# Reading an antibody interface with a sulfur carrier protein

The target is the sulfur carrier subunit of molybdopterin synthase from Planctomycetota.

Target sequence: MKTAVKLFALARQLAGQDEIQVDLPPGATVAQLRSAVSEQYPALAELASRSLFAVDANYATDQTPVPPSAVLACIPPVSGG

The site takes in the target's C-terminal tail and neighbouring loops, strands and helices. The binder is an antibody Fv with a heavy chain (HC) and a light chain (LC).

Starting design: VH: QVQLQQPGAELVKPGASVKLSCKASGYTFTEYFMNWVKQRPGQGLEWIGNIETYLGLTNYNERFKSKATLTVDTSSSTAYMQLSSLTSDDSAVYYCARVDDDLLAMDYWGQGTLVTVSA VL: EIVMTQAAPSVPVTPGESVSISCRSSKSLSLLPGYNLLYWFLQRPGQSPQLLIYRASKRASGVPDRFSGSGSGTAFTLRISRVEAEDVGVYYCLQDSLGVLTFGAGTKLELK

The predicted pose of the binder on its target:
Amino acid sequence: MKTAVKLFALARQLAGQDEIQVDLPPGATVAQLRSAVSEQYPALAELASRSLFAVDANYATDQTPVPPSAVLACIPPVSGG
Amino acid sequence: QVQLQQPGAELVKPGASVKLSCKASGYTFTEYFMNWVKQRPGQGLEWIGNIETYLGLTNYNERFKSKATLTVDTSSSTAYMQLSSLTSDDSAVYYCARVDDDLLAMDYWGQGTLVTVSA
Amino acid sequence: EIVMTQAAPSVPVTPGESVSISCRSSKSLSLLPGYNLLYWFLQRPGQSPQLLIYRASKRASGVPDRFSGSGSGTAFTLRISRVEAEDVGVYYCLQDSLGVLTFGAGTKLELK
């Protein structure tokens, strides 16, 4: 199942695009999302391990489930200074 | 031309709250974070926190978590900071500064709002 | 919490001299090899801060090439060659680690 993930900052720059499509199994967690981003977009692998993810505009933990039709974002550890 | 418009001054009483505005123009407001920075008279710069302007995600300096609340109104391209329970220690200039999404840096700053807390 | 240290609170200078301003962090600011989240700002009297350097060594647009940044990890330097009168003000380093920003205390550049 293809799931959209909005990219910001360094993640957007490394991927060369504002959004990526990731294959996730039904009932996946953010941990599985992180792994899928790393595997399906190798340019993001190192950064994804250090990034936070947001689910429906809330920061998530690796245990947070990814609902169908969730709004997902990858928030690298760079907010900009 | 990128501009961040802030009111020049606010005079407030101890114990009250104030909501400071930062109106953006000349760029895509929902691009990345907006930062807020405090500077007391004759003192250095102190980071308060920031807000990601598309999703509303916030990060706060621990010292300001109970003092400041950051919000945005994307329809008016305006960021807000509410300061609560004001004391004389809150008297300062408060800047907003936007992050350029490519530089990942605060390349444009508002002119600052002078908040004066006076009985 | 990351501590940013600018050991010199002020540096006197004569126009035409070169100066260096130091900044140290309590933890490494390296996000990726060659990618240090360290910034330099100048605040001239009565003005808002101005970005000078990002990523430790990249000059912001419109910043003269007499300003240069160097360093990595925990130790960083801003060098100003051939100081001009308009360079007076307070120089702040800033770190961005995990979305938490910390300014150094500032170093004031003064004409002697």

All structures and binding outcomes here are computed, and none is measured. Numbering is sequential along each chain. Binder residues carry HC or LC, and unlabelled residues belong to the target. Each step mutates the best design so far, the incumbent, and is compared with it.

## Step 1

HC Tyr32 packs against Phe8, Ala9 and Ser79 and hydrogen-bonds to the Val78 backbone. What follows from mutating HC tyrosine 32 to lysine?

Result: Predicted binding is about the same, and the starting design stays. HC Lys32 finds no stable partner. HC Glu31 gains salt bridges with Lys6 and Arg12, while HC Asp102 loses its bridge to Arg12. The ring appears dispensable, perhaps because neighbours compensate.

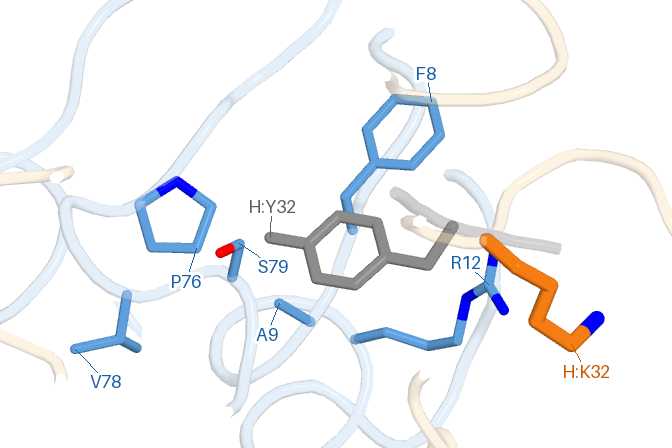
HC tyrosine 32 to lysine near Phe8, Ala9 and Ser79, with the old side chain gray, the new one orange and target residues blue. Only one of the repeated predictions is pictured each time, with dashes for its possible hydrogen bonds; the discussion ignores those that don't recur across predictions.

## Step 2

LC Asp96 packs on Val78 and Gly80 and hydrogen-bonds to the backbone of Ser79 and Gly80. LC Leu101 touches Gly81. How do LC aspartate 96 to leucine and LC leucine 101 to methionine fare together?

Result: The design is a far poorer predicted binder and is dropped. Its position on the target is too uncertain to assign contacts. Leucine's side chain cannot accept hydrogen bonds from the tail, a plausible cause, though either mutation could be responsible.

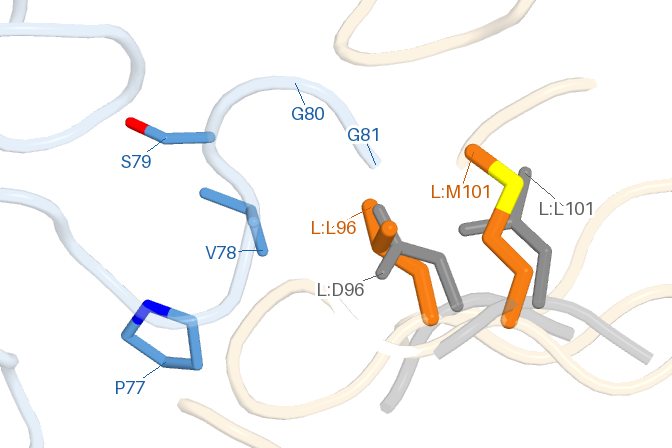
LC aspartate 96 to leucine and LC leucine 101 to methionine beside Val78 through Gly81.

## Step 3

HC Asp101 forms a salt bridge with Arg12, and its backbone bonds to Gln13. LC Leu98 packs on Pro77 and shares a backbone hydrogen bond with it. What do HC aspartate 101 to glutamate and LC leucine 98 to phenylalanine do?

Result: The score hardly moves, so neither is kept. Both positions retain their contacts, and HC Glu101 also reaches Ala9. Preserving the charge and backbone bonds probably explains the tolerance.

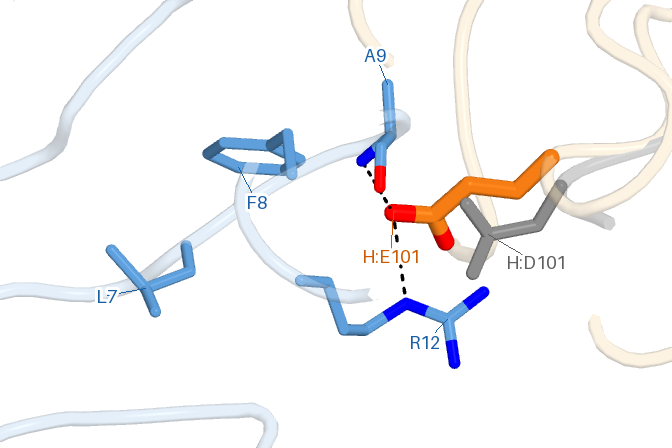
HC aspartate 101 to glutamate near Ala9 and Arg12.

## Step 4

HC Tyr54 rests against Lys6, while LC Lys58 has no lasting target contact. What is the effect of HC tyrosine 54 to glutamate with LC lysine 58 to asparagine?

Result: The pair is predicted to bind more tightly and becomes the incumbent. HC Glu54 forms a salt bridge with Lys6, and LC Asn58 stays out of contact. LC Tyr39 loses its hydrogen bond to Gly81. Charge pairing is the likeliest benefit, but it is not tested alone.

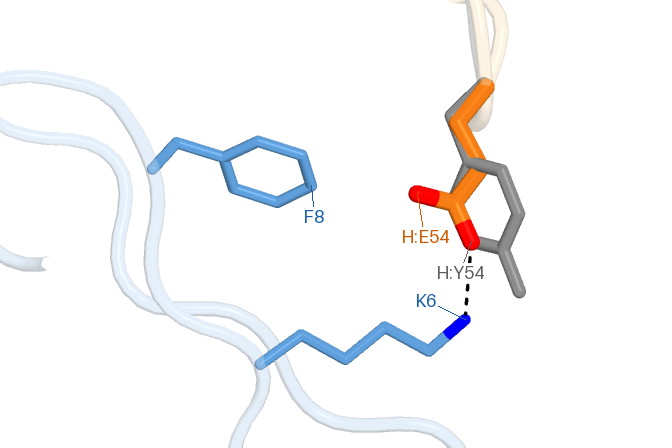
HC tyrosine 54 to glutamate beside Lys6 and Phe8.

## Step 5

HC Phe33 packs on Ser79. HC Asp102 began with a salt bridge to Arg12 and bonds through its backbone to Gln13. What comes of HC phenylalanine 33 to tyrosine and HC aspartate 102 to methionine?

Result: The prediction is essentially unchanged, and the incumbent stands. HC Tyr33 still meets Ser79. HC Met102 keeps the Gln13 bond without a salt bridge, suggesting that this position needs no charge.

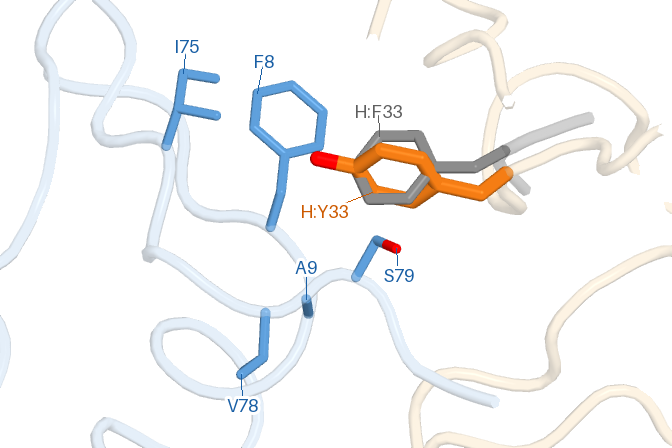
HC phenylalanine 33 to tyrosine near Phe8, Ile75 and Ser79.

## Step 6

HC Asn59 hydrogen-bonds to the target's Tyr59. How does HC asparagine 59 to aspartate compare?

Result: This single mutation is expected to hurt and is discarded. HC Asp59 has no persistent contact, and HC Leu104 and HC Met106 lose their backbone bonds to Gly81. Aspartate adds a charge and lacks the amide's hydrogen-bond donor, either of which may unsettle the fit.

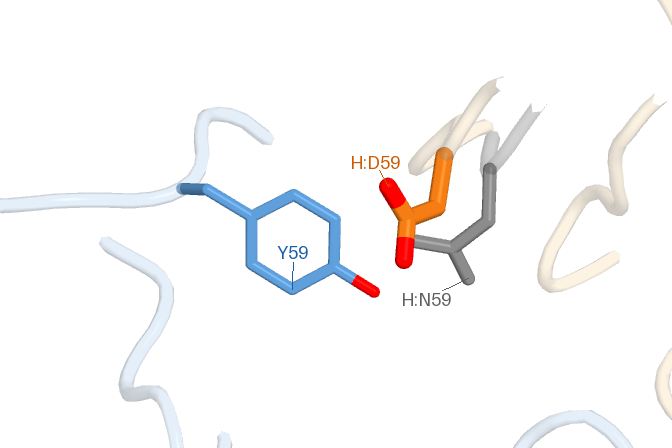
HC asparagine 59 to aspartate beside the target's Tyr59.

## Step 7

HC Glu31 has no regular partner, and LC Gly99 only grazes Pro77, Val78 and Ser79. What happens with HC glutamate 31 to aspartate and LC glycine 99 to phenylalanine?

Result: The design is superior by the score and takes over as incumbent. LC Phe99 packs on Leu52, Ile75, Pro76 and Pro77, although LC Leu98 lets go of Pro77. HC Asp31 remains unengaged. Covering this hydrophobic patch probably supplies the gain, though the mutations arrive together.

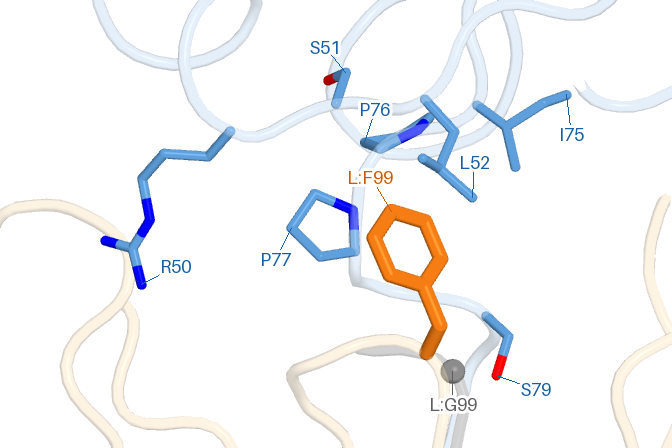
LC glycine 99 to phenylalanine near Leu52, Ile75, Pro76 and Pro77.

## Step 8

HC Thr58 brushes Tyr59. LC Asp96 packs on the tail and now hydrogen-bonds along Ser79, Gly80 and Gly81. How do HC threonine 58 to tryptophan and LC aspartate 96 to leucine perform?

Result: The variant is predicted to bind more weakly and is set aside. HC Trp58 makes little contact despite its size. LC Leu96 packs on Val78 and Gly81 but makes no hydrogen bonds. As in step 2, suspicion falls on losing the carboxylate.

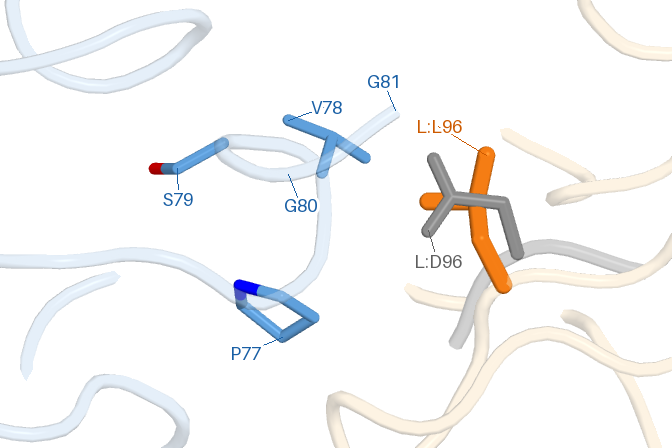
LC aspartate 96 to leucine beside Val78 through Gly81.

## Step 9

HC Asp102 now lies only loosely against Arg12 and Gln13, as does LC Leu101 against Ser79 through Gly81. What do HC aspartate 102 to asparagine and LC leucine 101 to phenylalanine bring?

Result: The pair is far inferior by the score, leaving the incumbent in place. HC Asn102 skims Gln13, LC Phe101 packs on Gly80 and Gly81, and HC Tyr32 loses contacts. Since HC position 102 gave up its charge harmlessly in step 5, the ring crowding the tail is the likelier cause.

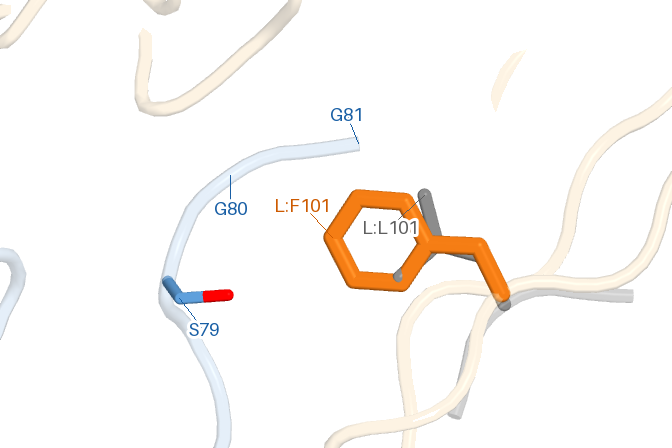
LC leucine 101 to phenylalanine near Ser79, Gly80 and Gly81.

## Step 10

HC Glu54 pairs with Lys6, and LC Phe99 covers Leu52 and Ile75 through Pro77. What follows from HC glutamate 54 to tyrosine with LC phenylalanine 99 to glycine?

Result: This double reversion is a poorer predicted binder and is not kept. HC Tyr54 packs on Phe8, and LC Gly99 leaves the patch mostly bare. The loss supports the salt bridge or the ring, or both, without separating them.

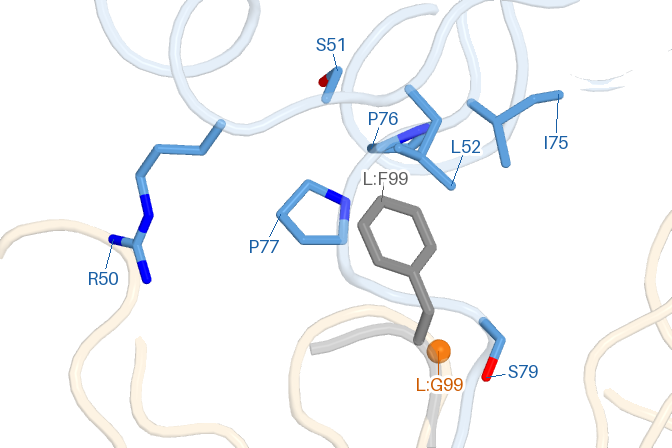
LC phenylalanine 99 to glycine near Leu52, Ile75, Pro76 and Pro77.

## Step 11

HC Tyr32 contacts Phe8, Ala9, Val78 and Ser79, while LC Leu98 scarcely reaches Pro77. How do HC tyrosine 32 to serine and LC leucine 98 to serine affect the design?

Result: Together they are expected to help, and both carry forward. Neither serine engages the target appreciably. HC Phe33 gains packing on Ile75 and Gly80, and HC Asn35 bonds to Gly80, while HC Asn50 and HC Leu104 lose bonds to the tail. Smaller side chains may let the loops resettle, but the contacts give no clear explanation.

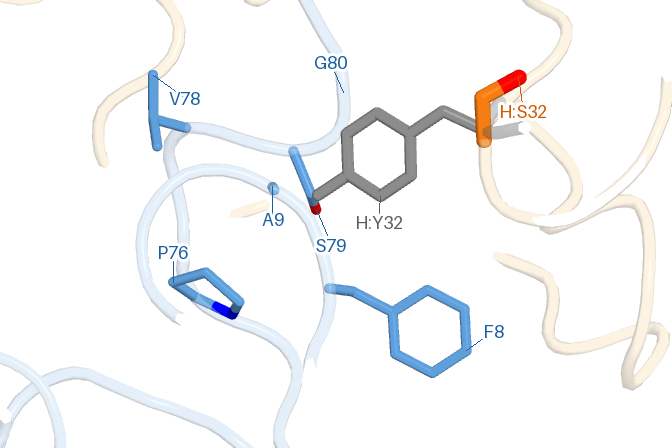
HC tyrosine 32 to serine near Phe8, Ala9 and Ser79.

## Step 12

HC Leu57 packs on Ala54, Ala57, Asn58, Tyr59 and Ile75. LC Phe99 covers its patch and Ser51. What is the outcome of HC leucine 57 to alanine with LC phenylalanine 99 to asparagine?

Result: The design is predicted to bind far more weakly and is dropped. HC Ala57 reaches only Ala57 and Tyr59. LC Asn99 touches Leu52 and bonds to the Pro76 backbone. Both mutations shed hydrophobic packing, which the new bond apparently cannot replace.

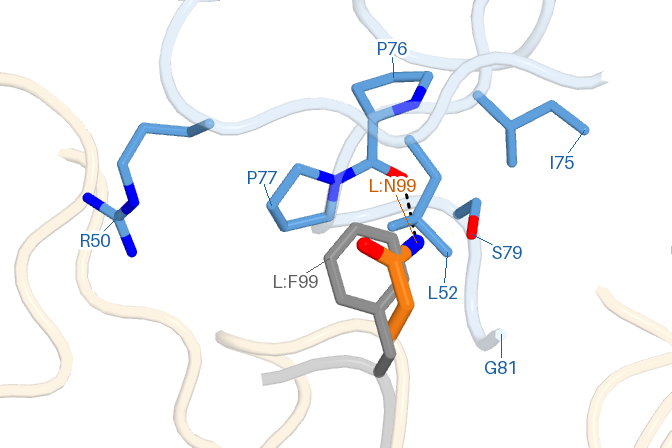
LC phenylalanine 99 to asparagine near Leu52, Pro76 and Pro77.

## Step 13

LC Asp96 packs on Val78 and hydrogen-bonds to the backbone of Gly80 and Gly81. LC Ser97 lightly touches Arg50 and Pro77. What results from LC aspartate 96 to methionine and LC serine 97 to leucine?

Result: The variant is inferior by the score, so the incumbent remains. Both new residues make only glancing contact. Again a nonpolar side chain at LC position 96 forfeits the tail's hydrogen bonds, the probable cost.

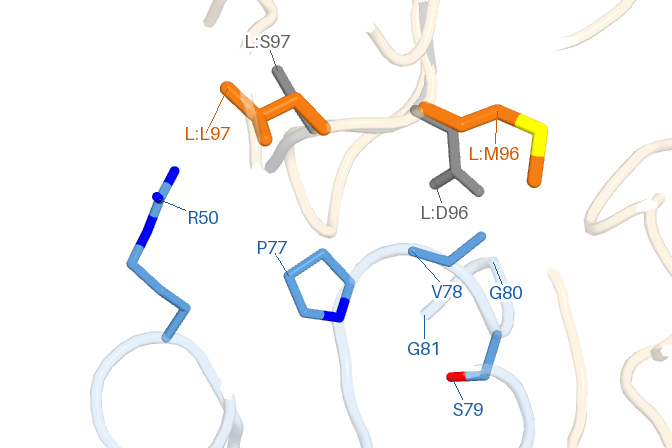
LC aspartate 96 to methionine and LC serine 97 to leucine near Arg50 and Pro77 through Gly81.

## Step 14

HC Glu52 packs on Phe8, and the HC Asp102 backbone bonds to Gln13. How do HC glutamate 52 to methionine and HC aspartate 102 to threonine compare?

Result: Predicted binding stays level, and neither is adopted. HC Met52 packs on Phe8 and Ile75, and HC Thr102 keeps the backbone bond. Neither contact seems to depend on an acid.

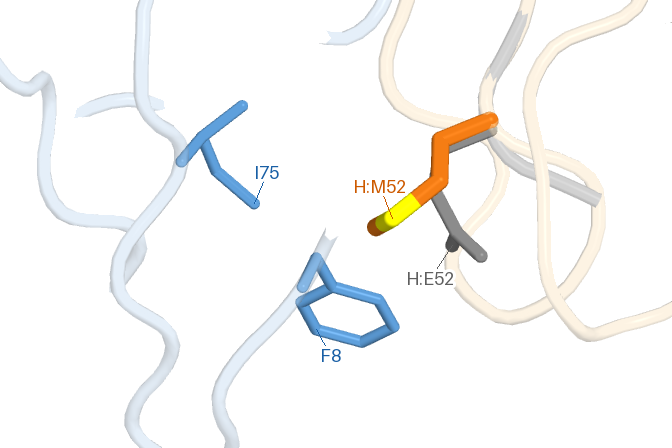
HC glutamate 52 to methionine beside Phe8 and Ile75.

## Step 15

The HC Asp31 backbone now bonds to Arg12, and LC Asp96 holds the tail. What do HC aspartate 31 to glutamate and LC aspartate 96 to glutamate change?

Result: The two designs are about equal by the score, and the incumbent stays. HC Glu31 keeps its bond, and LC Glu96 hydrogen-bonds along Ser79 through Gly81. The contrast with leucine and methionine suggests that the carboxylate matters more than its exact reach.

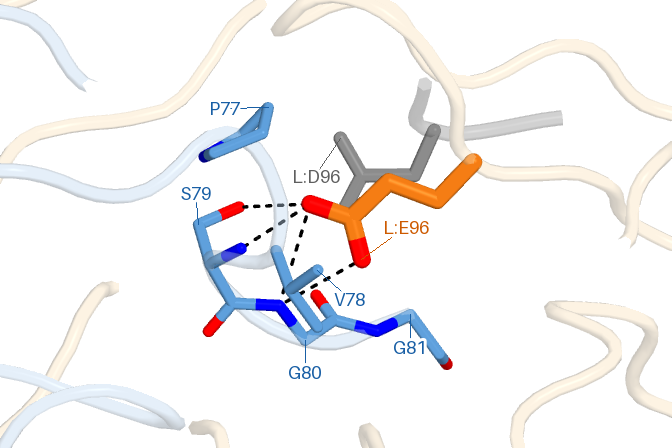
LC aspartate 96 to glutamate beside Val78 through Gly81.

## Step 16

LC Leu37 packs against Val78. What does LC leucine 37 to methionine do?

Result: This lone mutation gives a better predicted binder and a new incumbent. LC Met37 still packs on Val78. HC Asn50 regains its bond to Ser79, HC Leu104 regains its bond to Gly81, and LC Leu94 packs on Gly81. The contacts HC Phe33 and HC Asn35 gained in step 11 disappear. The flexible, unbranched side chain may seat the tail better.

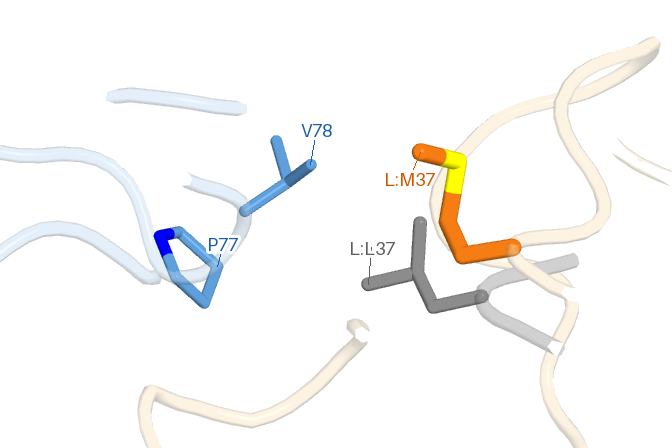
LC leucine 37 to methionine beside Pro77 and Val78.

## Step 17

LC Ser98 grazes Pro77. LC Phe99 packs on Ser51, Leu52, Pro76 and Pro77, with a backbone bond to Pro77. How do LC serine 98 to glutamine and LC phenylalanine 99 to tyrosine fare?

Result: The prediction shows no clear difference, and neither is kept. LC Gln98 stays peripheral. LC Tyr99 covers much the same patch and adds bonds to the Leu52 and Ile75 backbones. These may merely repay the cost of taking its hydroxyl out of water.

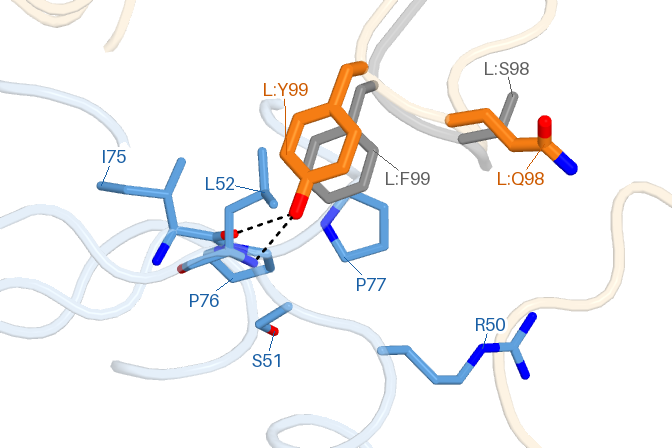
LC phenylalanine 99 to tyrosine and LC serine 98 to glutamine near Leu52, Ile75 and Pro77.

## The overall best design

The step 16 design is far superior to the start by the score, with a confidently modelled interface. It carries HC Asp31, HC Ser32, HC Glu54, LC Met37, LC Asn58, LC Ser98 and LC Phe99.

Final design: VH: QVQLQQPGAELVKPGASVKLSCKASGYTFTDSFMNWVKQRPGQGLEWIGNIETELGLTNYNERFKSKATLTVDTSSSTAYMQLSSLTSDDSAVYYCARVDDDLLAMDYWGQGTLVTVSA VL: EIVMTQAAPSVPVTPGESVSISCRSSKSLSLLPGYNMLYWFLQRPGQSPQLLIYRASNRASGVPDRFSGSGSGTAFTLRISRVEAEDVGVYYCLQDSSFVLTFGAGTKLELK

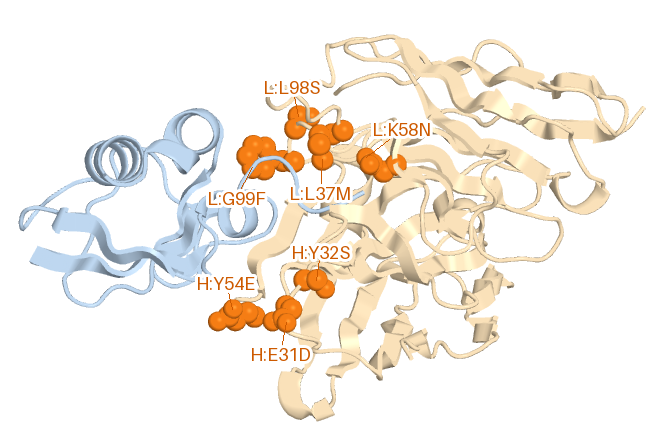
The final complex, with the target pale blue, the binder pale orange and side chains that differ from the start as orange spheres.

## What the target wants

The predictions favor a polar grip on the tail, flanked by hydrophobic packing. LC position 96 suits an acid that bonds to the backbone of Ser79 through Gly81. The backbones of HC Leu104 and HC Met106 also hold Gly81, and methionine is preferred to leucine at LC position 37, against Val78.

Around the tail, they favor an aromatic ring at LC position 99 over Leu52, Pro76 and Pro77, and leucine at HC position 57 by Tyr59 and Ile75. Acids at HC positions 54 and 101 complement Lys6 and Arg12. Serines suffice at HC position 32 and LC position 98.

They disfavor aspartate at HC position 59. On evidence from paired mutations only, also avoid nonpolar residues at LC position 96, a bulky ring at LC position 101, and smaller side chains at HC position 57 or LC position 99.